# Minibinder substitutions against a DUF1540 domain-containing protein from Bacillota

Target sequence: MTNCTCTVTECKHNDDHCCCKSEILVNADSKNDCSCGCTCCASFDQKTFDSFKNSTQTPDPALKIGCNAVQCIHNENHLCQAESVAINGTNAQSGNHTECATFQAR

Starting binder: DLERIIARARRAKGRSRLLFLMNWHVRKVIKGSKDPELRRLRAEMIERMIKGELSDEEAIALMRRAVRVMSPEDRREALRKMRRVLQ

Here is the predicted structure of the unmutated complex.
Amino acid sequence: MTNCTCTVTECKHNDDHCCCKSEILVNADSKNDCSCGCTCCASFDQKTFDSFKNSTQTPDPALKIGCNAVQCIHNENHLCQAESVAINGTNAQSGNHTECATFQAR
Amino acid sequence: DLERIIARARRAKGRSRLLFLMNWHVRKVIKGSKDPELRRLRAEMIERMIKGELSDEEAIALMRRAVRVMSPEDRREALRKMRRVLQ
Repeated sequence: MTNCTCTVTECKHNDDHCCCKSEILVNADSKNDCSCGCTCCASFDQKTFDSFKNSTQTPDPALKIGCNAVQCIHNENHLCQAESVAINGTNAQSGNHTECATFQAR
Repeated sequence: DLERIIARARRAKGRSRLLFLMNWHVRKVIKGSKDPELRRLRAEMIERMIKGELSDEEAIALMRRAVRVMSPEDRREALRKMRRVLQ
């Protein structure tokens, strides 16, 4: 089980800095040197006026974090094994404006 | 009985996940409180969590402080929600 702390308050699945999805995916650019900045949350979904209707969501106890950043020490078979993961972003309008701050190259 | 809930969480498989969820529920119960101490405690919980500086024991300590300060009604609600996390 993995904890996910998220500063991306623009995402509809963020509630009090916690991700309320049952599964998220972290992507990475495989063509470049990989650092936190080459990662992103592919599960980002921007808040809309309709997203105010989902104010009753809660964090899922069984959250899974899929990950395509195979360079990360926490990645095992495309699943994050870290005990906690931080997703960061400021004024995000898409997943490209986010990053996994827990990424650590081998 | 807060201490019994904490003791069960410490012994449980997935301890850190349970404490993370309990911390979230405590923060939600005190959200919007006008009590300055609860506002400060909530802000500290969030800040440390975002910085990766909130260990299991620190999360417990902050939850203890918040539960001690909150109203009897909020305390009952927070404890009820924390017990549900253990189920």

All structures and binding effects here are computed predictions, with no experimental measurements behind them.

## Design 1: p.Phe20Ser + p.Arg42Phe

With p.Phe20Ser + p.Arg42Phe, the modelled interaction gets much weaker than in the starting binder, which remains the running best. Binder Phe20, in helix 2, lies against target Asn3 and Cys18, while Arg42, in helix 3, forms a salt bridge with target Asp16. The variant has no reliable pose, and either the lost ring or the lost charge could be responsible.

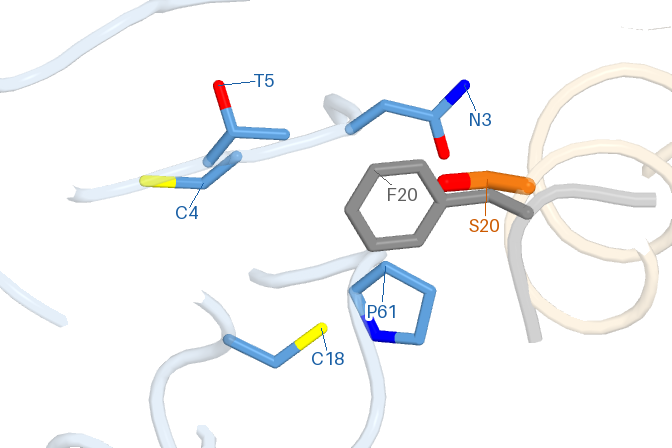
The p.Phe20Ser site near target Asn3 and Cys18, with the old side chain gray, the new one orange and target residues blue. Each close-up shows one of several predicted models, with close polar atoms joined by dashes; only those that persist from model to model count as bonds in the text.

## Design 2: p.Lys13Ala + p.Arg27Thr

The pair p.Lys13Ala + p.Arg27Thr greatly weakens the modelled interaction and leaves the placement uncertain. Binder Lys13, in a loop, only grazes target Met1. Arg27, in helix 2, makes both a salt bridge to target Asp16 and a hydrogen bond to its backbone. Short, neutral threonine probably cannot replace that grip.

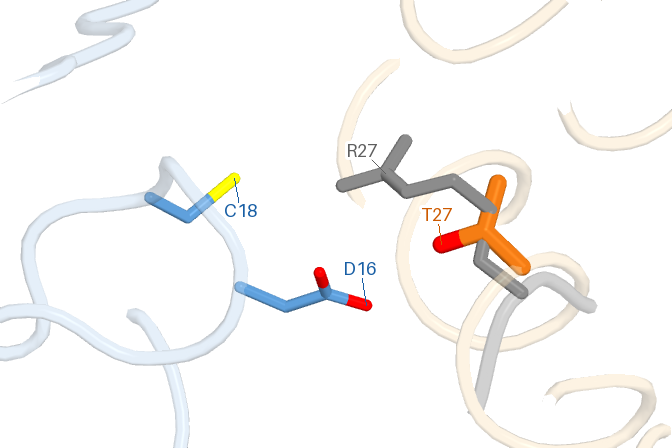
The p.Arg27Thr site with target Asp16 and Cys18.

## Design 3: p.Arg27Glu + p.Arg42Met

For p.Arg27Glu + p.Arg42Met, the modelled interaction is far weaker, without a dependable pose. Both binder arginines that pair with target Asp16 are gone, and glutamate may repel the aspartate. Their separate costs are unknown.

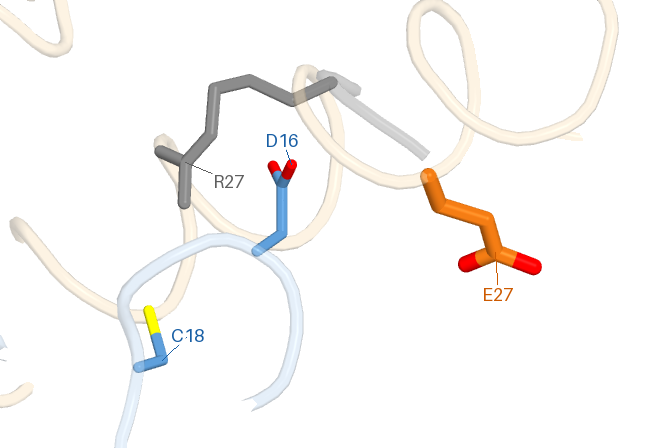
The p.Arg27Glu variant laid onto the earlier pose, beside target Asp16 and Cys18.

## Design 4: p.Arg17Gln + p.Phe20Tyr

After p.Arg17Gln + p.Phe20Tyr, the modelled interaction is about the same, so neither is kept. In helix 2, binder Arg17 touches target Met1 and hydrogen-bonds to Asn3 and the Asp60 backbone, whereas glutamine simply rests on target Pro61. Binder Tyr20 preserves the ring packing and adds a hydrogen bond to the target's Cys4 backbone. Gains and losses may cancel.

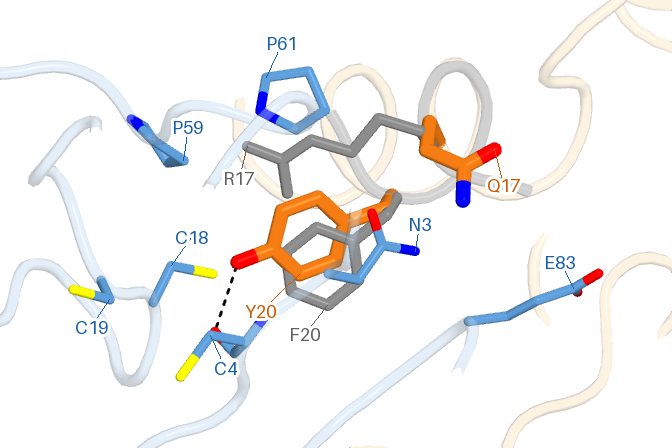
The p.Arg17Gln + p.Phe20Tyr sites with target Asn3, Cys4, Cys18 and Pro61.

## Design 5: p.Trp24Arg + p.Ile46Leu

Introducing p.Trp24Arg + p.Ile46Leu makes the modelled interaction much weaker, and no convincing pose emerges. Binder Trp24, in helix 2, spreads over target Asp15, Cys18, Thr58 and Pro59 and hydrogen-bonds to the Asp15 backbone. Ile46, in helix 3, leans on target His17. Trading a broad ring for a flexible chain seems the bigger disturbance, though leucine's different branching could matter too.

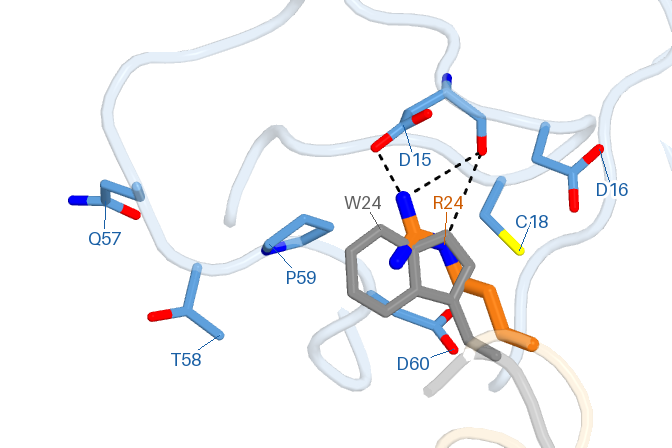
The p.Trp24Arg site with target Asp15, Cys18, Thr58 and Pro59.

## Design 6: p.Phe20Leu + p.Trp24His

With p.Phe20Leu + p.Trp24His, the modelled interaction weakens sharply and the binder cannot be placed with confidence. Both original rings touch target Cys18. Leucine lacks a flat face and histidine is smaller than tryptophan, so together they may cover this patch poorly.

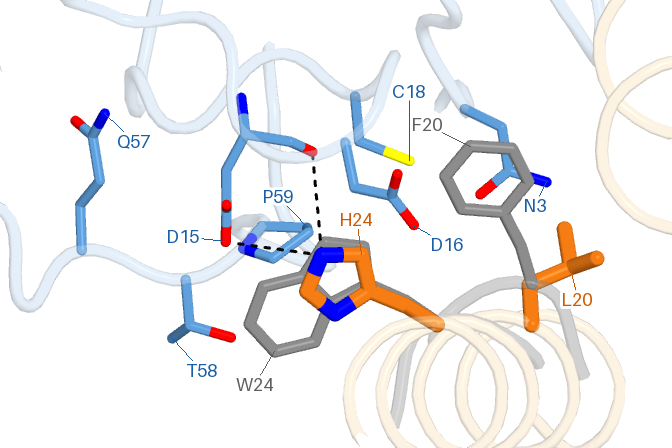
The p.Phe20Leu + p.Trp24His sites with target Asn3, Asp15, Cys18 and Pro59.

## Design 7: p.Lys13Leu + p.Phe20Asn

The substitutions p.Lys13Leu + p.Phe20Asn give a weaker modelled interaction. Binder Leu13 makes no lasting contact, and Asn20 still touches target Asn3 but no longer Cys18. Binder Ser16 also loses its hydrogen bond to target Glu83, and Arg17 its bonds to Asn3 and Asp60. The ring at position 20 may help seat its neighbours.

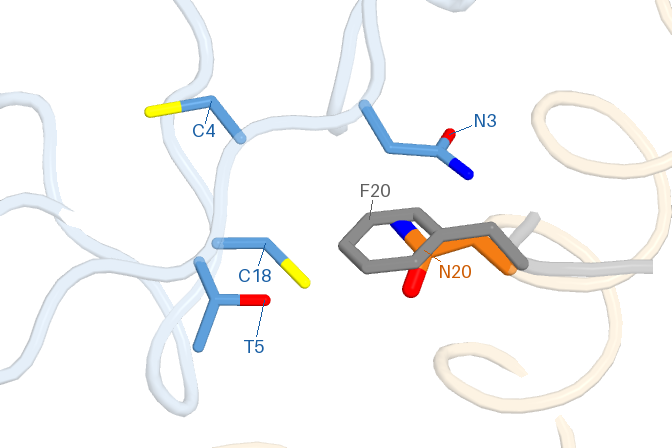
The p.Phe20Asn site with target Asn3 and Cys18.

## Design 8: p.Phe20Tyr + p.Met49Gln

Combining p.Phe20Tyr + p.Met49Gln leaves the modelled interaction essentially unchanged, and the starting binder stays the running best. Binder Tyr20 adds hydrogen bonds to target Thr5 and the Cys4 backbone. In helix 3, Gln49 keeps methionine's contact with target Thr5 and bonds to the His17 backbone. However, binder Ser16 loses its bonds to target Asn3 and Glu83, which may offset these additions.

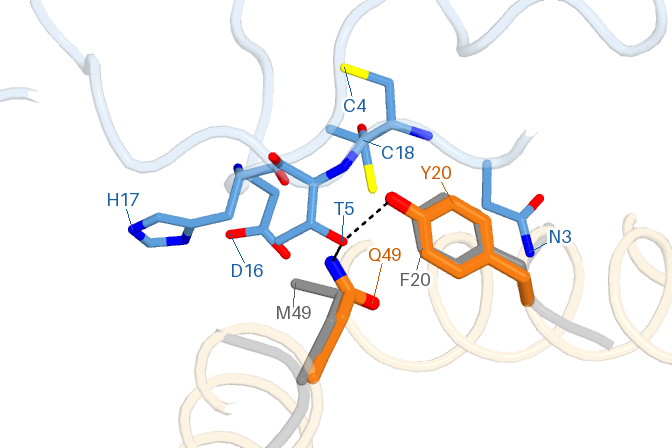
The p.Phe20Tyr + p.Met49Gln sites with target Cys4, Thr5 and His17.

## Design 9: p.Gly14Ser + p.Trp24Tyr

With p.Gly14Ser + p.Trp24Tyr, the modelled interaction gets much stronger, and both carry forward in a new running best. Binder Tyr24 covers the same target residues as tryptophan, adds Asp16, and hydrogen-bonds to the Asp15 side chain instead of its backbone. A ring tipped with a hydroxyl plausibly suits this mix of nonpolar surface and acid. In the binder's loop, Gly14 only brushes target Met1 and Ser14 has no stable contact, although an indirect contribution remains possible.

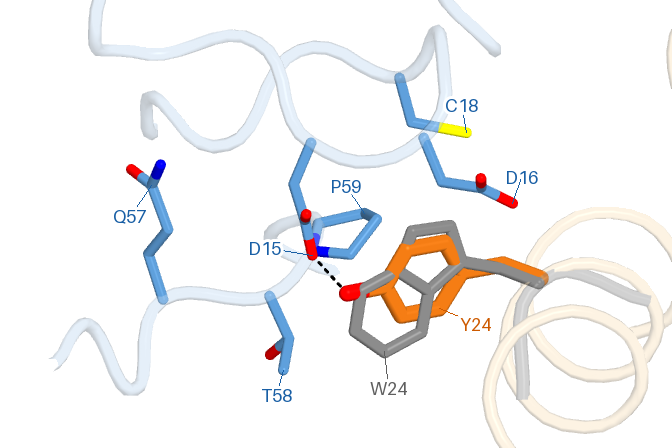
The p.Trp24Tyr site with target Asp15, Asp16, Cys18 and Pro59.

## Design 10: p.Arg17Asn + p.Ile50Ser

Adding p.Arg17Asn + p.Ile50Ser makes the modelled interaction far weaker than in design 9. Binder Arg17 there bonds to target Asn3 and the backbones of Thr2, Asp60 and Pro61, while asparagine only touches Met1. In helix 3, Ser50 swaps isoleucine's packing against target Thr7 and His17 for a hydrogen bond to His17. Binder Ser16 also lets go of target Glu83 and its bond to Asn3. Any of these losses could contribute.

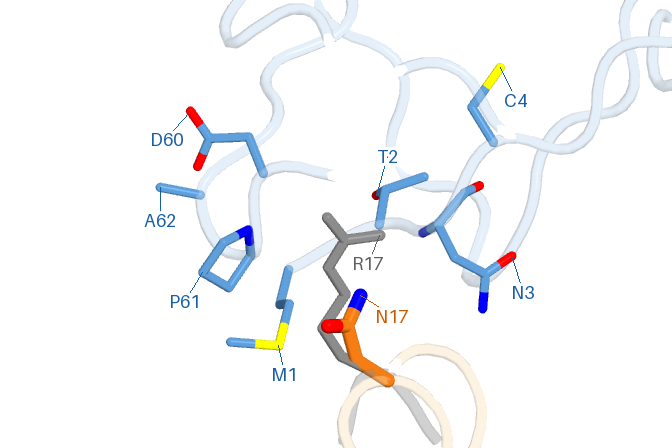
The p.Arg17Asn site with target Met1, Thr2, Asn3, Asp60 and Pro61.

## Design 11: p.Arg17Ser + p.Phe20His

The modelled interaction gets stronger with p.Arg17Ser + p.Phe20His, making this the running best. Binder Ser17 gives up arginine's reach to target Asp60 and Pro61 but hydrogen-bonds to Asn3, Glu83 and the Met1 backbone, taking over at Glu83 from binder Ser16. His20 stays against target Asn3 and trades Cys18 packing for a bond to Thr5. A small hydroxyl and a polar ring seem to suit this polar patch, though their effects cannot be separated.

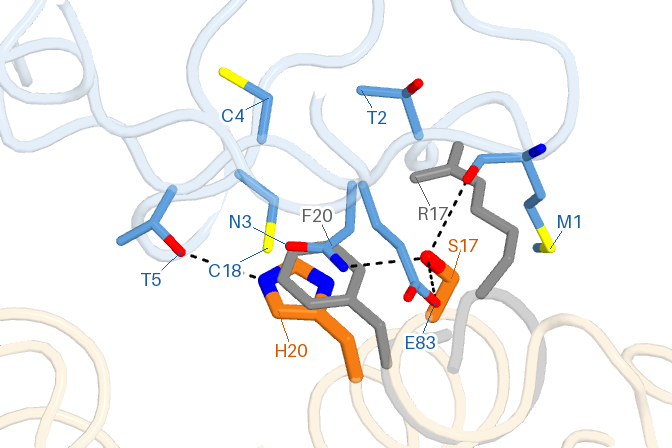
The p.Arg17Ser + p.Phe20His sites with target Met1, Asn3, Thr5 and Glu83.

## Design 12: p.Ser16Gln + p.Arg27His

With p.Ser16Gln + p.Arg27His, the modelled interaction becomes much weaker and the pose doubtful. Binder Ser16, in helix 2, now only skims target Asn3 and Glu83, though glutamine could crowd them. Histidine, shorter than arginine and mostly neutral, is unlikely to preserve the salt bridge to target Asp16.

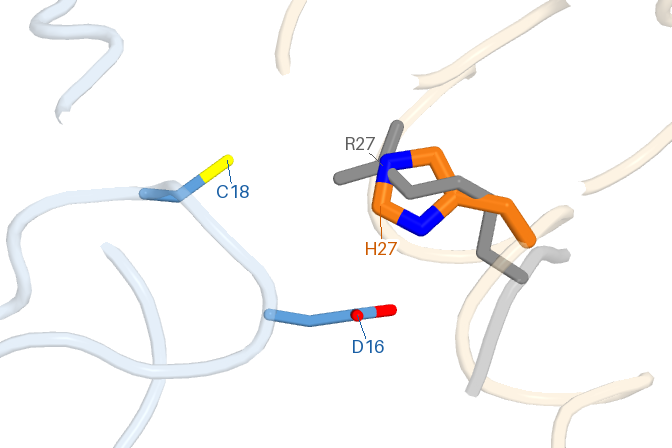
The p.Arg27His site with target Asp16 and Cys18.

## Design 13: p.His20Phe + p.Ile46Thr

Making p.His20Phe + p.Ile46Thr greatly weakens the modelled interaction. Binder Phe20 regains target Cys18 but cannot hydrogen-bond to Thr5, and binder Ser17 loses its bonds to target Glu83. Thr46 still touches target His17, with less nonpolar surface than isoleucine. Ser17 may depend on His20, but the threonine could also explain the decline.

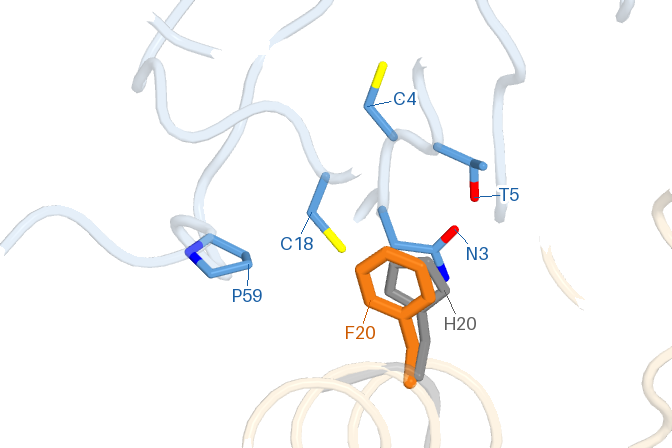
The p.His20Phe site with target Asn3, Thr5 and Cys18.

## Design 14: p.Arg15Lys + p.Tyr24Arg

For p.Arg15Lys + p.Tyr24Arg, the modelled interaction is far weaker, with no trustworthy pose. Binder Arg15, in helix 2, scarcely meets target Glu83, and lysine keeps its charge. The likelier cause is losing Tyr24's ring and its bond to target Asp15. As in design 5, nearby acids do not seem enough to make arginine fit here.

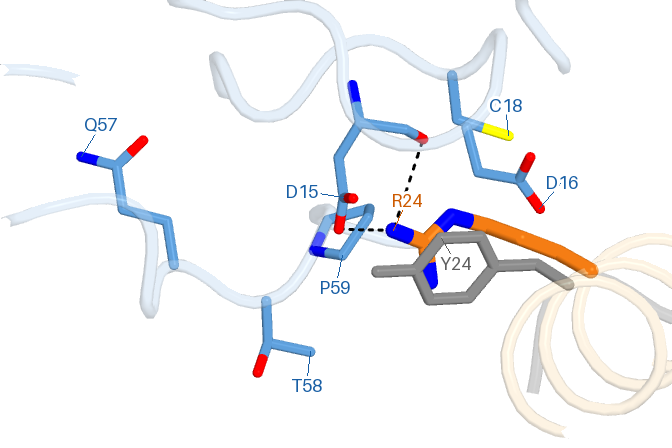
The p.Tyr24Arg site with target Asp15, Asp16, Cys18 and Pro59.

## Design 15: p.Asp1Ser + p.Leu21Tyr

With p.Asp1Ser + p.Leu21Tyr, the modelled interaction gets stronger than in design 11, and both join the running best. Binder position 1 has no persistent target contact either way. In helix 2, Tyr21 keeps leucine's contacts with target Met1, Pro59 and Pro61, extends to Asn3 and Asp60, and hydrogen-bonds to the Thr2 and Asp60 backbones. Bridging these two target segments probably explains the gain. Binder Ser14 also bonds to the target's Met1 backbone, and His20 shifts its bond from target Thr5 to Asn3.

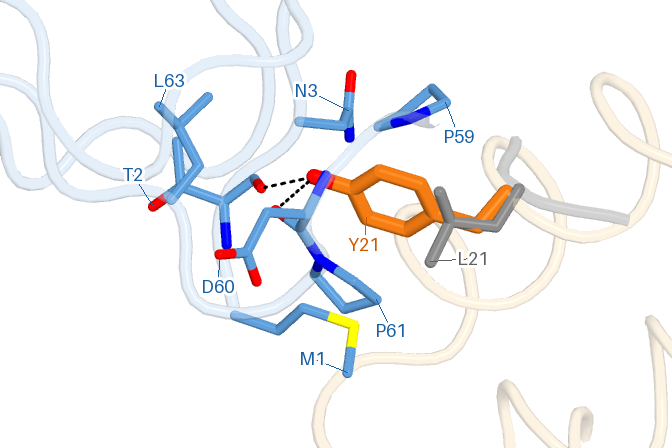
The p.Leu21Tyr site with target Met1, Thr2, Asn3, Pro59, Asp60 and Pro61.

## Design 16: p.Ser17Asp + p.Leu18Ala

The pair p.Ser17Asp + p.Leu18Ala weakens the modelled interaction and is not kept. Binder Asp17 bonds to target Asn3 and the Thr2 backbone but loses Glu83, perhaps through charge repulsion. Next to it in helix 2, Ala18 hardly reaches target Met1, which leucine packs against. Binder Ser14 loses Met1 too, and His20 its bond to target Asn3.

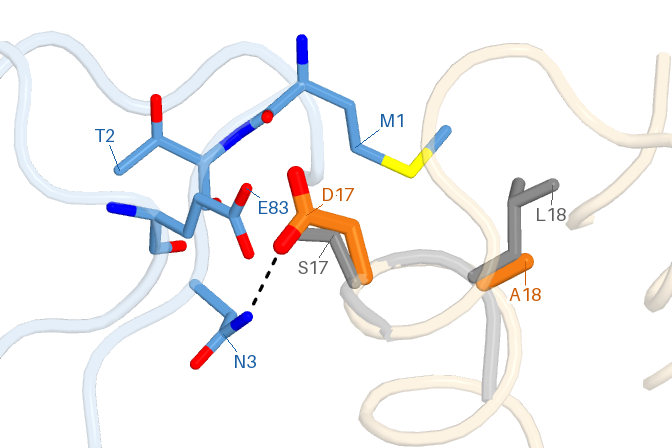
The p.Ser17Asp + p.Leu18Ala sites with target Met1, Thr2, Asn3 and Glu83.

## The overall best and what the target wants

Design 15 is the overall best, carrying p.Asp1Ser + p.Gly14Ser + p.Arg17Ser + p.Phe20His + p.Leu21Tyr + p.Trp24Tyr. Its interface is confidently predicted, and the modelled interaction is much stronger than at the start.

Final binder: SLERIIARARRAKSRSSLLHYMNYHVRKVIKGSKDPELRRLRAEMIERMIKGELSDEEAIALMRRAVRVMSPEDRREALRKMRRVLQ

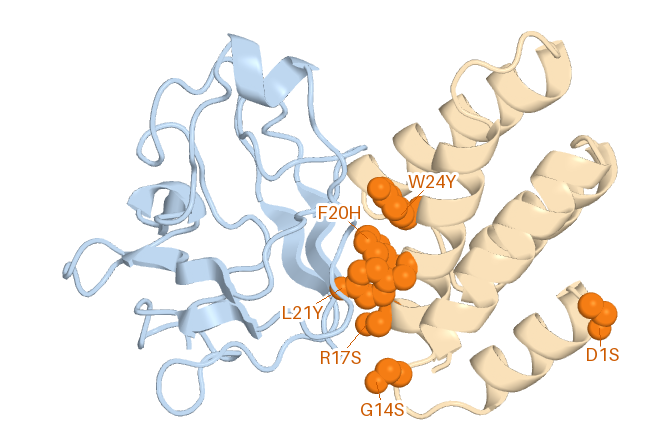
The final complex, with the target pale blue, the binder pale orange and side chains that differ from the start as orange spheres.

The predictions favor rings that also hydrogen-bond along binder helix 2: His20 at target Asn3, Tyr21 between the target's N-terminus and Pro59 to Pro61, and Tyr24 across Asp15, Cys18 and Pro59. They favor small, neutral Ser17 beside target Asn3 and Glu83, with binder Ser14 and Leu18 against target Met1.

Target Asp15 and Asp16 appear to want positive partners, supplied by binder Lys28, Arg27 and Arg42. In helix 3, nonpolar Ile46 and Ile50 cover target His17, while position 49, by target Thr5, seems to accept methionine or glutamine.

Because the substitutions come in pairs, individual preferences remain inferences. The predictions argue against replacing binder Arg27 or Arg42, dropping the ring at 20, using arginine or histidine at 24, putting an acid at 17, or shrinking the isoleucines to polar residues.